# Substitutions in a nanobody against a glutaredoxin domain-containing protein

The target is a glutaredoxin domain-containing protein: MLEIFGWDPEDFRCGPCLKAKRLAETRGMVYDFIPLAKEKIEENHALNREELEKRMAEHAIELKTLPQIFFDGKLIGGFDDFKAKIQALEEERWNRM

The starting nanobody, numbered sequentially rather than by an antibody scheme: QWQLVESGGGLVQAGGSLRLSCTASGFPVSTRWTGWYRQTAGNEREWVAFITPLGGKRYADSVKGRFTISRDNAKNTVYLQMNSLKPEDTAVYYCAALKLSTLDPNDPGIVYWGQGTPVTVSS

Predicted complex (target, then binder):
């Protein structure tokens, strides 16, 4: 399951968050978008931030930027890491053909 | 429904050139790894070239420097320009596209193939 933690578009415009969603959609990948907020923080945003901070701490990584992307609970990273992971996997599959 | 249609194959003398075309329907070629394989009688299909969504291009050693893959997104078509052709390039050439919809390392994805276009290079 692909999970994208990113800024809520109703609170903060995040170019890399949009790029991550678009990349997943272009590949037909099912994903959950998990919104955080900077200024218009509601209860769900606070819970989502707490969950993300917990997951990042489990990987010994300080949360600095969004998006942060997970697959089956394993950290992939930000948008650039997600793009690189897709490219590597596609190359591996192509080489098996 | 995803479909790939090749064209441009034929008979050519050694040293000559051909340009193969692969027109896709059901998906934009700009969004998927698309490429070319070839097959001689009694052998498995052999990878020739591919182009990535980001425009990266890769070639088999046997064709490097002689073949060029390219893409026209407006025509939804991928091309293989084959120059300095040799008799060993004789094969049926197949267009292929990879549909990969998960990061699961155990999921092979789905490969879609064209019908093939035969290329014969005479000495």
């Amino acid at each position: 399951m692909l999970e994208i933690f990113g800024w809520d578009p109703e609170d903060f415009r995040c170019g890399p968050c949009l790029k991550a969603k678009r990349l997943a959609e272009t590949r037909g990948m099912v994903y959950d978008f998990i919104p955080l907020a900077k200024e218009k923080i509601e209860e769900n945003h606070a819970l989502n931030r707490e969950e993300l901070e917990k997951r990042m701490a489990e990987h010994a990584i300080e949360l600095k930027t969004l998006p942060q992307i997970f697959f089956d609970g394993k950290l992939i990273g930000g948008f650039d890491d997600f793009k690189a992971k897709i490219q590597a996997l596609e190359e591996e599959r192509w080489n098996r053909m | 429904q995803w479909q790939l249609v090749e064209s441009g194959g034929g008979l050519v003398q050694a040293g000559g050139s051909l340009r193969l075309s692969c027109t896709a329907s059901g998906f934009p070629v700009s969004t998927r790894w698309t490429g070319w394989y070839r097959q001689t009688a009694g052998n498995e299909r052999e990878w020739v070239a591919f182009i990535t969504p980001l425009g990266g291009k890769r070639y088999a050693d046997s064709v490097k420097g002689r073949f060029t893959i390219s893409r026209d997104n407006a025509k939804n078509t991928v091309y293989l320009q084959m120059n300095s052709l040799k008799p060993e390039d004789t094969a049926v050439y197949y267009c292929a596209a990879l549909k990969l919809s998960t990061l699961d390392p155990n999921d092979p994805g789905i490969v879609y193939w064209g019908q093939g276009t035969p290329v014969t290079v005479s000495s």

All structures and binding effects described here are computed, not measured.

Mutant 1. W33->V in CDR1 is combined with S101->T in CDR3. W33 hydrogen-bonds to target E90 and lies against E90, E91 and W94, while S101 hydrogen-bonds to the backbone of target R27. Predicted binding is improved, and this mutant becomes the parent. V33 still touches target E90 and W94, T101 meets target G28, and binder F50 and A96 gain contacts with target E91 and W94, respectively. Less bulk at position 33 may let its neighbours settle closer, but neither substitution can be credited alone.

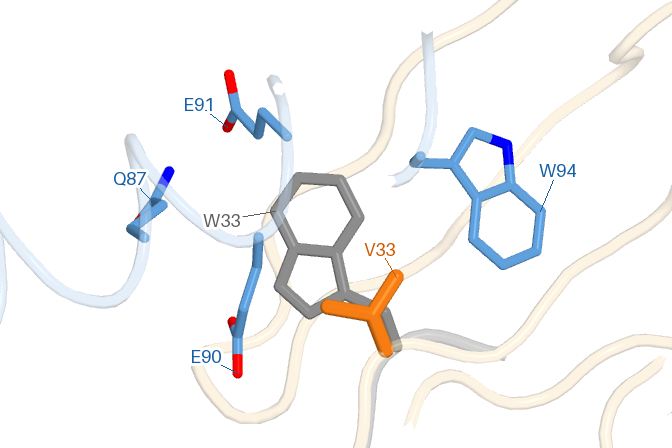
W33->V, with the old side chain in gray, the new one in orange, and target Q87, E90, E91 and W94 in blue. Here and below, any dashes link polar atoms that lie close in one sampled model; the description keeps to bonds found in a majority of the models.

Mutant 2. L98->K changes a CDR3 leucine that rests against target E90 and R93. Predicted affinity falls sharply, and the parent is kept. The mutant cannot be placed reliably on the target. Lysine may be costly here because its charge would be partly buried near the positive target R93.

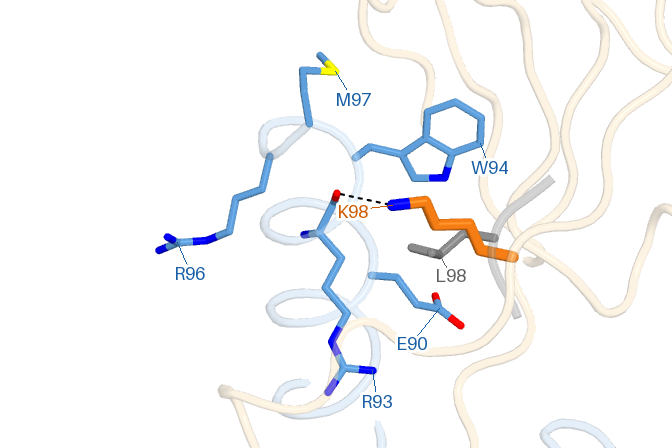
L98->K beside target E90, R93, W94 and M97.

Mutant 3. P53->E and G56->V both lie in CDR2. P53 touches target R27, and G56 has no stable contact. The mutant is predicted to bind more tightly, so both substitutions are carried forward. E53 forms a salt bridge with target R27, and V56 and binder T52 now lean on target Q87, although binder L54 leaves target K83. The gain could come from the charge pair, the added packing or both.

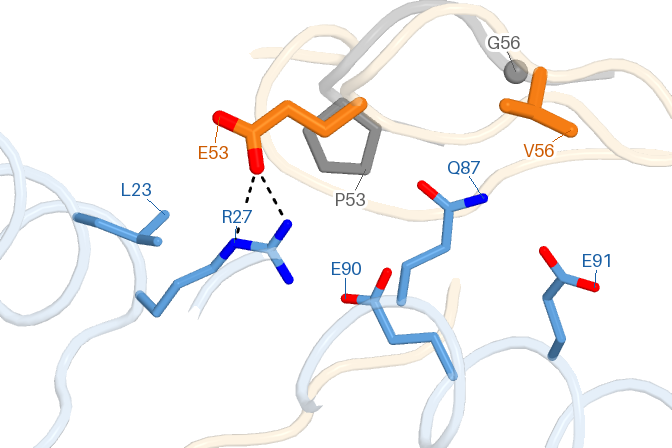
P53->E and G56->V with target R27, Q87 and E90.

Mutant 4. CDR3 receives D104->M and P108->D. In the parent, D104 lies against target F71, and P108 only grazes target R93. Predicted binding is greatly reduced, and neither is kept. M104 stays on F71, while D108 forms a salt bridge with target R96 and a backbone hydrogen bond to R93. However, binder T31 and R32 lose hydrogen bonds to target R27 and T26, suggesting that the new CDR3 contacts come at the expense of the fit of CDR1.

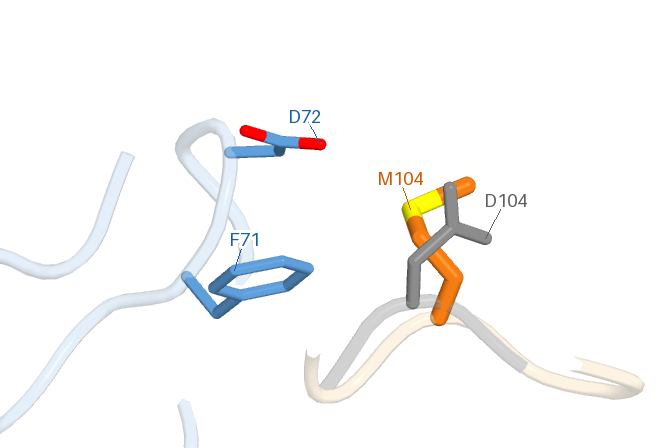
D104->M next to target F71 and D72.

Mutant 5. L98->D and L103->N replace two CDR3 leucines. L98 contacts target E90 and R93, and L103 sits among target M29, F71, I76, F82, K85 and I86. The mutant is predicted to bind far more weakly and is set aside. No dependable model of the complex emerges. Asparagine is probably too polar for the largely hydrophobic pocket around position 103, and aspartate may repel target E90, but the two effects cannot be separated.

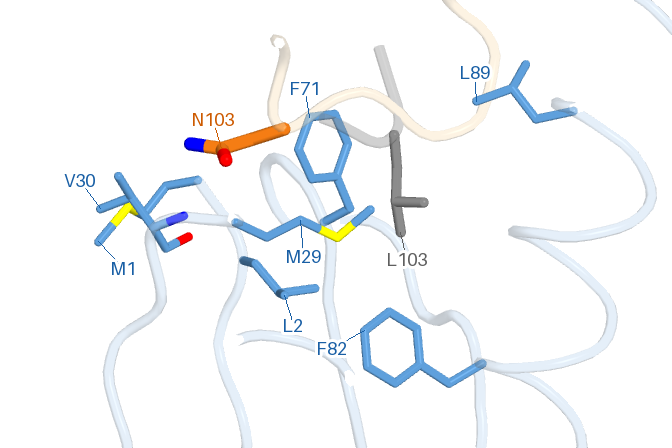
L103->N, overlaid on the parent's pose, with target M29, F71, F82 and L89.

Mutant 6. F50->W in CDR2 is paired with V111->I in CDR3. F50 lies against target E91 and W94, and V111 touches target M97. Predicted affinity falls, so the parent stands. W50 keeps the same partners, but I111 has no lasting contact, binder R58 loses its salt bridge to target E91, and binder T52 and L100 lose contacts with target Q87 and R93. Either larger side chain could be nudging its neighbours out of place.

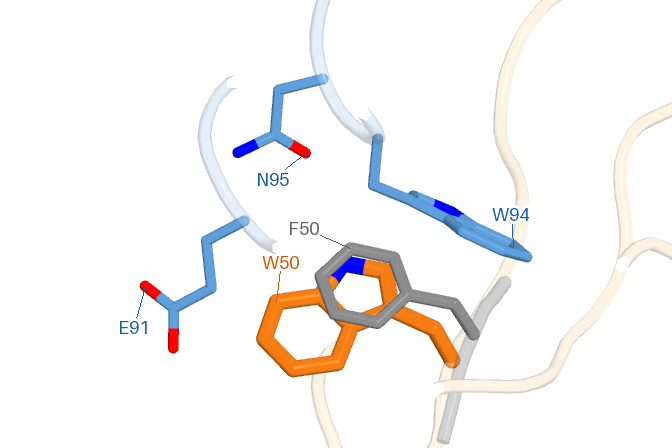
F50->W beside target E91, W94 and N95.

Mutant 7. F50->K alone replaces the ring that contacts target E91 and W94. Predicted binding is reduced, and F50 stays. K50 still reaches W94 but forms no salt bridge with E91. Binder T52 leaves target Q87, and binder E53 comes close to the like-charged target E90. A flexible, charged chain probably covers this surface less well than a flat ring.

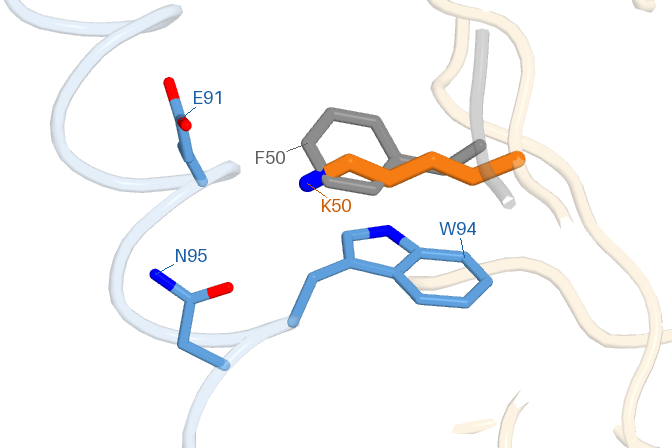
F50->K beside target E91, W94 and N95.

Mutant 8. E53->G in CDR2 accompanies L103->N in CDR3. E53 makes the salt bridge to target R27, and L103 fills the pocket around target M29, F71 and F82. Predicted affinity drops steeply, and both are discarded. The modelled placement is too uncertain to assign contacts. Losing the salt bridge may contribute, but this result shares L103->N with mutant 5, which casts suspicion on a polar amide in the pocket.

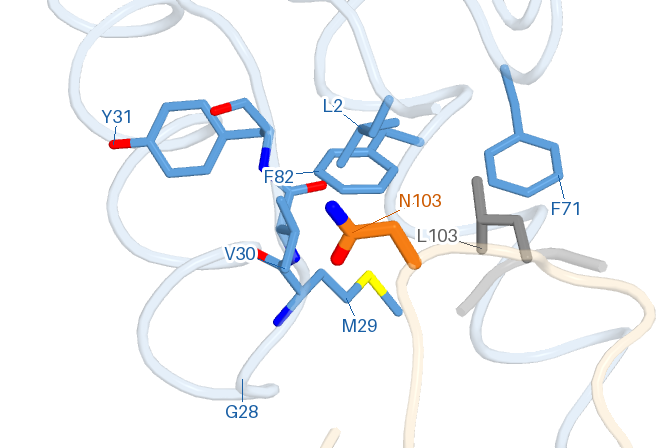
L103->N, laid onto the parent's pose, with target L2, M29, F71 and F82.

Mutant 9. G35->N in CDR1 comes with L103->H in CDR3. G35 brushes target W94, while L103 occupies the pocket lined by target F71, I76 and F82. Much weaker binding is predicted, and the parent is retained. There is no trustworthy bound structure to inspect. Histidine may be too polar for the pocket, and a side chain at position 35 may crowd W94.

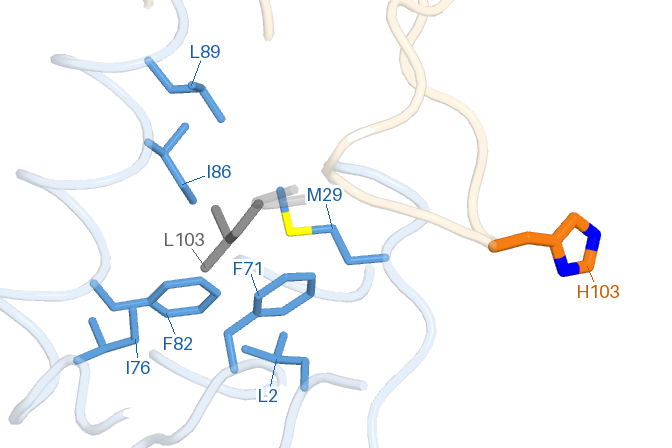
L103->H, superimposed on the parent's pose, with target M29, F71, I76 and F82.

Mutant 10. E53->S replaces the CDR2 glutamate that pairs with target R27. Predicted affinity rises, making this the new parent. S53 hydrogen-bonds to both target R27 and E90, and its backbone also bonds to E90. Nearby, binder T52 gains a hydrogen bond to target Q87, and binder L54 returns to target K83. The site lies between opposite charges, so a small neutral hydroxyl can probably satisfy both, whereas glutamate suits only one.

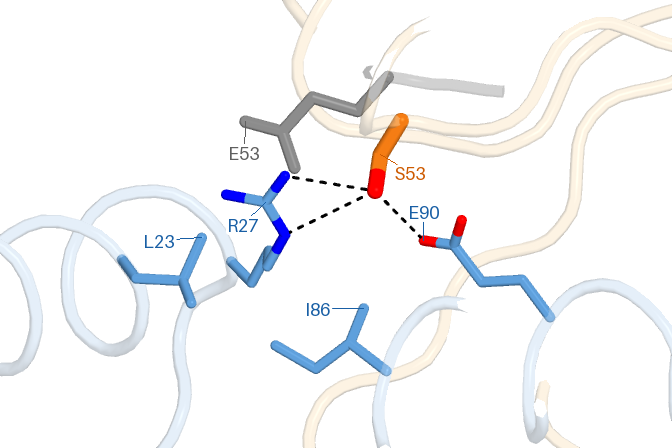
E53->S with target L23, R27, I86 and E90.

Mutant 11. F50->W, now on its own, changes the CDR2 ring lying on target E91 and W94. This mutant is predicted to bind much more weakly and is dropped. W50 touches the same residues, but binder R58, L98 and T101 lose packing against target E91, M97 and G28, respectively, while binder L103 and D104 gain contacts. The larger ring may shift the nanobody, although these changes do not explain the size of the loss.

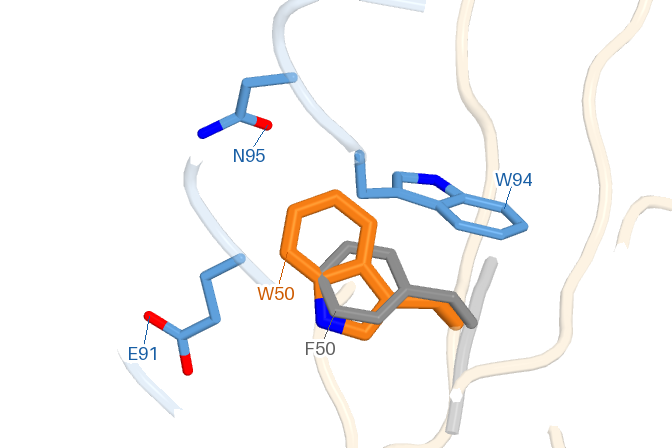
F50->W with target E91, W94 and N95.

Mutant 12. T52->N alters a CDR2 threonine that both touches and hydrogen-bonds to target Q87. Predicted binding is reduced, so T52 remains. N52 only skims target Q87, E90 and E91, and binder V56 and R58 lose their packing against Q87 and E91. Threonine's short, branched shape probably positions its hydroxyl, and the loop around it, in a way that asparagine cannot.

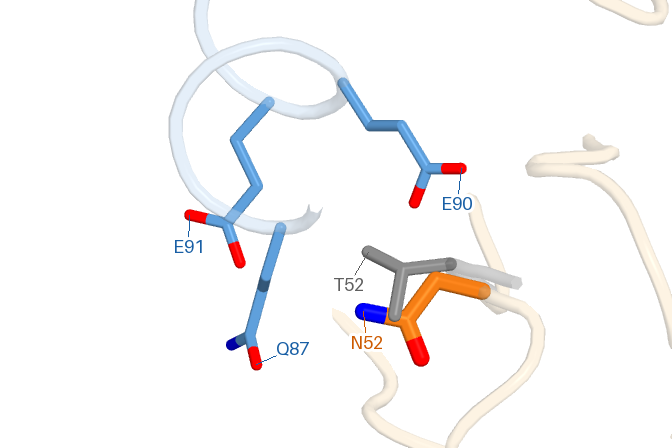
T52->N near target Q87, E90 and E91.

Mutant 13. R32->E in CDR1 is joined by L100->E in CDR3. R32 rests on target R27 and hydrogen-bonds to its backbone, while L100 lies across target L89, E90 and R93. Predicted affinity falls a long way, and neither is adopted. E32 forms a salt bridge with R27 and E100 forms one with R93, but E100 also sits near the negative E90 and no longer reaches L89. Binder S53 and P105 each lose hydrogen bonding to one of these arginines. Repulsion and lost contacts may outweigh the new charge pairs.

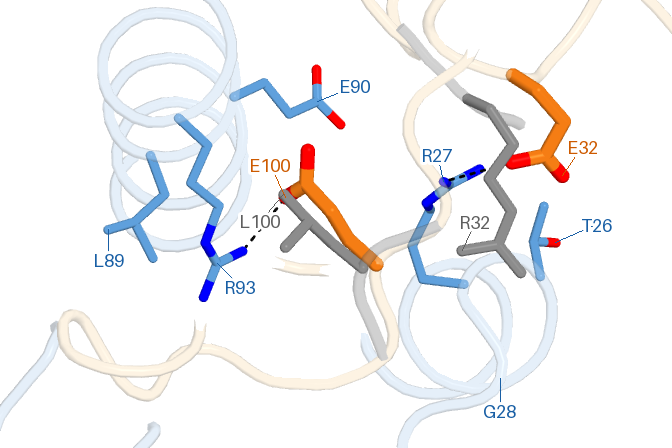
R32->E and L100->E with target R27, L89, E90 and R93.

Mutant 14. F50->Y adds a hydroxyl to the ring that meets target E91 and W94. Predicted binding is essentially unchanged, and the parent keeps F50. Y50 preserves both contacts and adds a hydrogen bond to E91, which may only repay the cost of displacing water. Taken together, the substitutions here suggest that a single six-membered ring fits best.

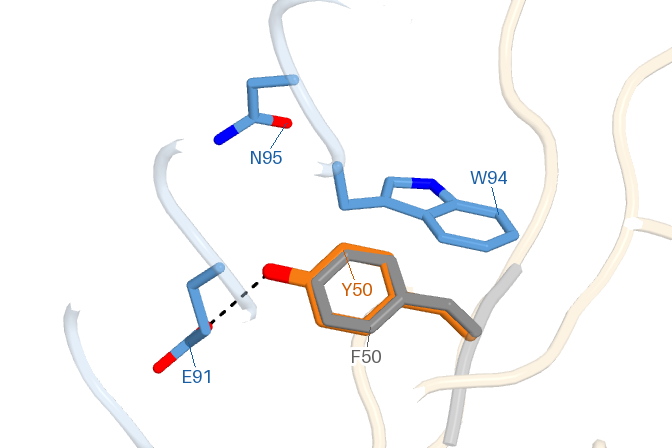
F50->Y beside target E91, W94 and N95.

Mutant 15. V33->A shortens the CDR1 side chain touching target E90 and W94. Predicted affinity stays about level, and V33 is retained. Alanine reaches both residues, and a few contacts appear elsewhere, including a hydrogen bond from binder Y37 to the backbone of target M97. This position seems to need little bulk.

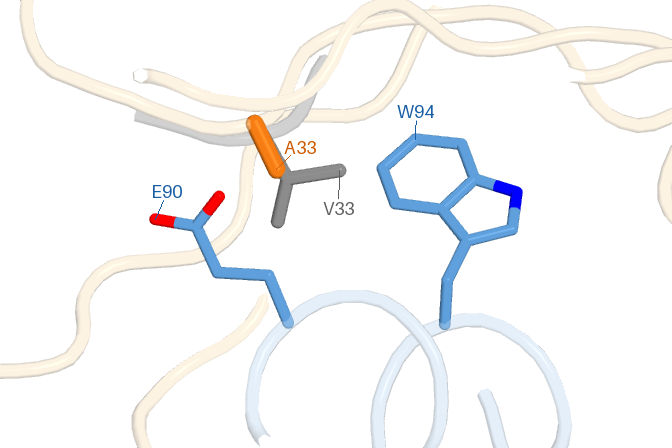
V33->A next to target E90 and W94.

Mutant 16. L54->F changes a CDR2 leucine lying against target K83 and Q87. The mutant is predicted to bind about as tightly as the parent, which stays in place. F54 keeps those partners and extends to target L23 and I86. There appears to be room for a ring, but the contacts do not explain why its wider reach brings no benefit.

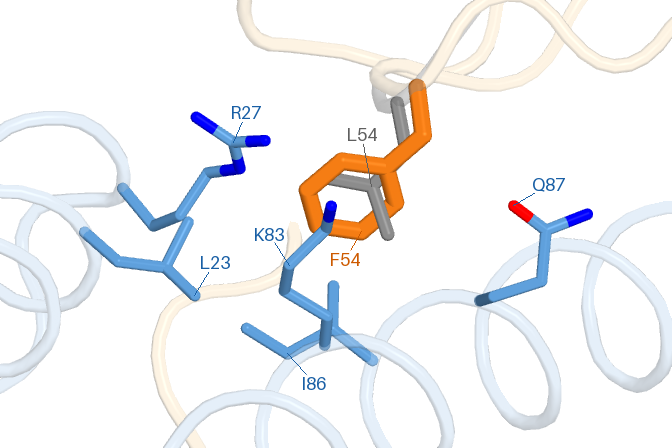
L54->F among target L23, K83, I86 and Q87.

Mutant 17. R32->Y replaces the CDR1 arginine that touches target R27 and bonds to its backbone. There is no clear change in predicted binding, so R32 stays. Y32 makes no persistent contact, while binder Y37, W47 and L98 gain contacts with target M97, N95 and W94. The arginine may contribute little overall, perhaps because its hydrogen bond brings two positive residues together.

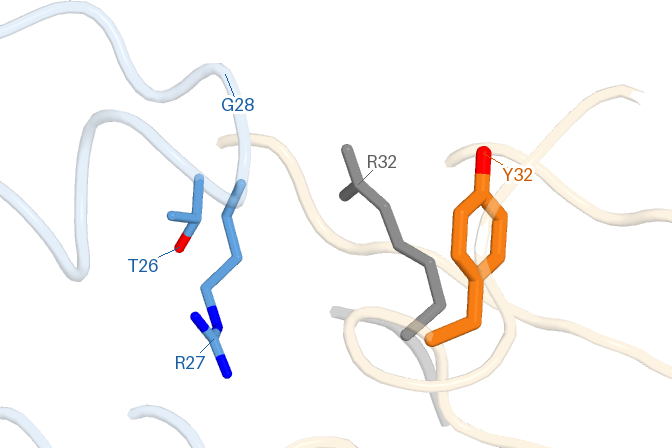
R32->Y near target T26, R27 and G28.

Mutant 18. R32->T puts a short polar side chain in place of the same arginine on target R27. Predicted affinity holds roughly steady, and the parent is unchanged. T32 has only a glancing contact with target E90, and several CDR3 contacts rearrange. This tolerance at position 32 hints that L100->E causes most of the loss in mutant 13, though neither glutamate is tested alone.

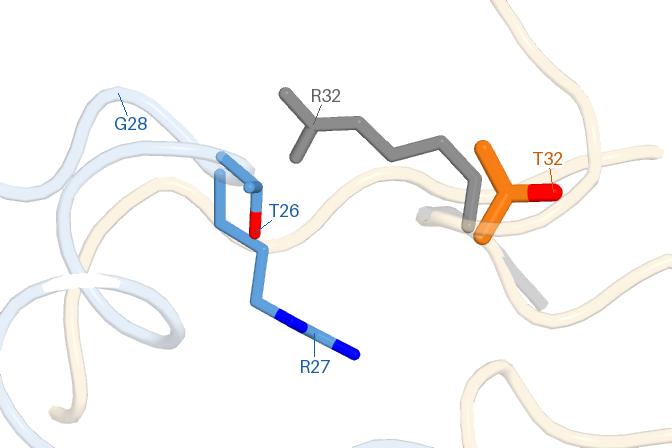
R32->T near target T26, R27 and G28.

Mutant 19. G35->L in CDR1 is combined with D104->M in CDR3. G35 lies just within reach of target W94, and D104 rests on target F71. Predicted binding is severely reduced, and both are rejected. The complex cannot be modelled with confidence. Mutant 4 still has a defined interface with M104, so leucine crowding W94 is a plausible cause, but either substitution could be harmful.

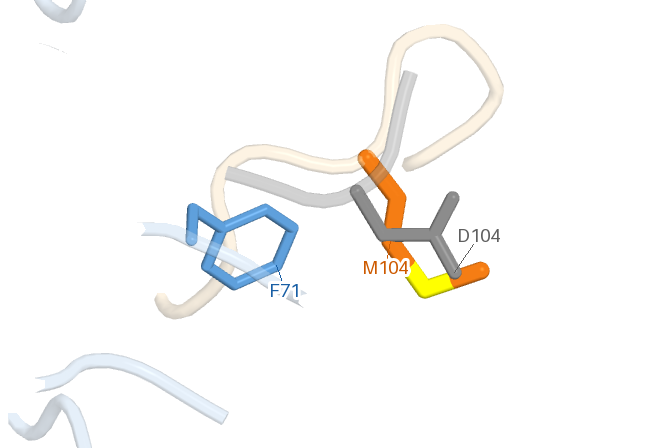
D104->M beside target F71.

The best design overall is mutant 10, which is predicted to bind far more tightly than the starting nanobody. Relative to the start, it carries W33->V, P53->S, G56->V and S101->T.

Its sequence is: QWQLVESGGGLVQAGGSLRLSCTASGFPVSTRVTGWYRQTAGNEREWVAFITSLGVKRYADSVKGRFTISRDNAKNTVYLQMNSLKPEDTAVYYCAALKLTTLDPNDPGIVYWGQGTPVTVSS

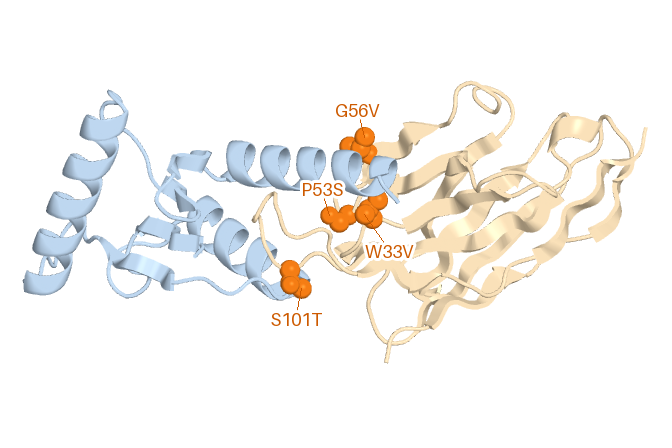
The whole final complex, with the target in pale blue, the binder in pale orange and the side chains that differ from the start as orange spheres.

The predictions favor a binder that covers the target helix from F82 to W94 with closely fitting, mostly uncharged side chains. In CDR3, they favor leucines: L103 in the pocket formed by target M29, F71 and F82, and L98 and L100 beside target R93, which also hydrogen-bonds to the loop's backbone. Around target W94, they favor phenylalanine or tyrosine at binder position 50, valine or alanine at 33 and probably glycine at 35, with framework Y37 and W47 completing the contact.

In CDR2, the preferred arrangement has S53 bridging target R27 and E90, T52 and V56 against target Q87, and R58 paired with target E91. Binder position 32 accepts arginine, tyrosine or threonine, and position 54 accepts leucine or phenylalanine.

The predictions argue against tryptophan or lysine at binder position 50, asparagine at 52 and lysine at 98. On the less direct evidence of paired substitutions, they also disfavor polar residues at 103, acidic residues at 98 or 100, added bulk at 35 and methionine at 104. An extra salt bridge or hydrogen bond does not by itself raise predicted affinity, so each substitution is best judged together with the neighbouring contacts it preserves or disturbs.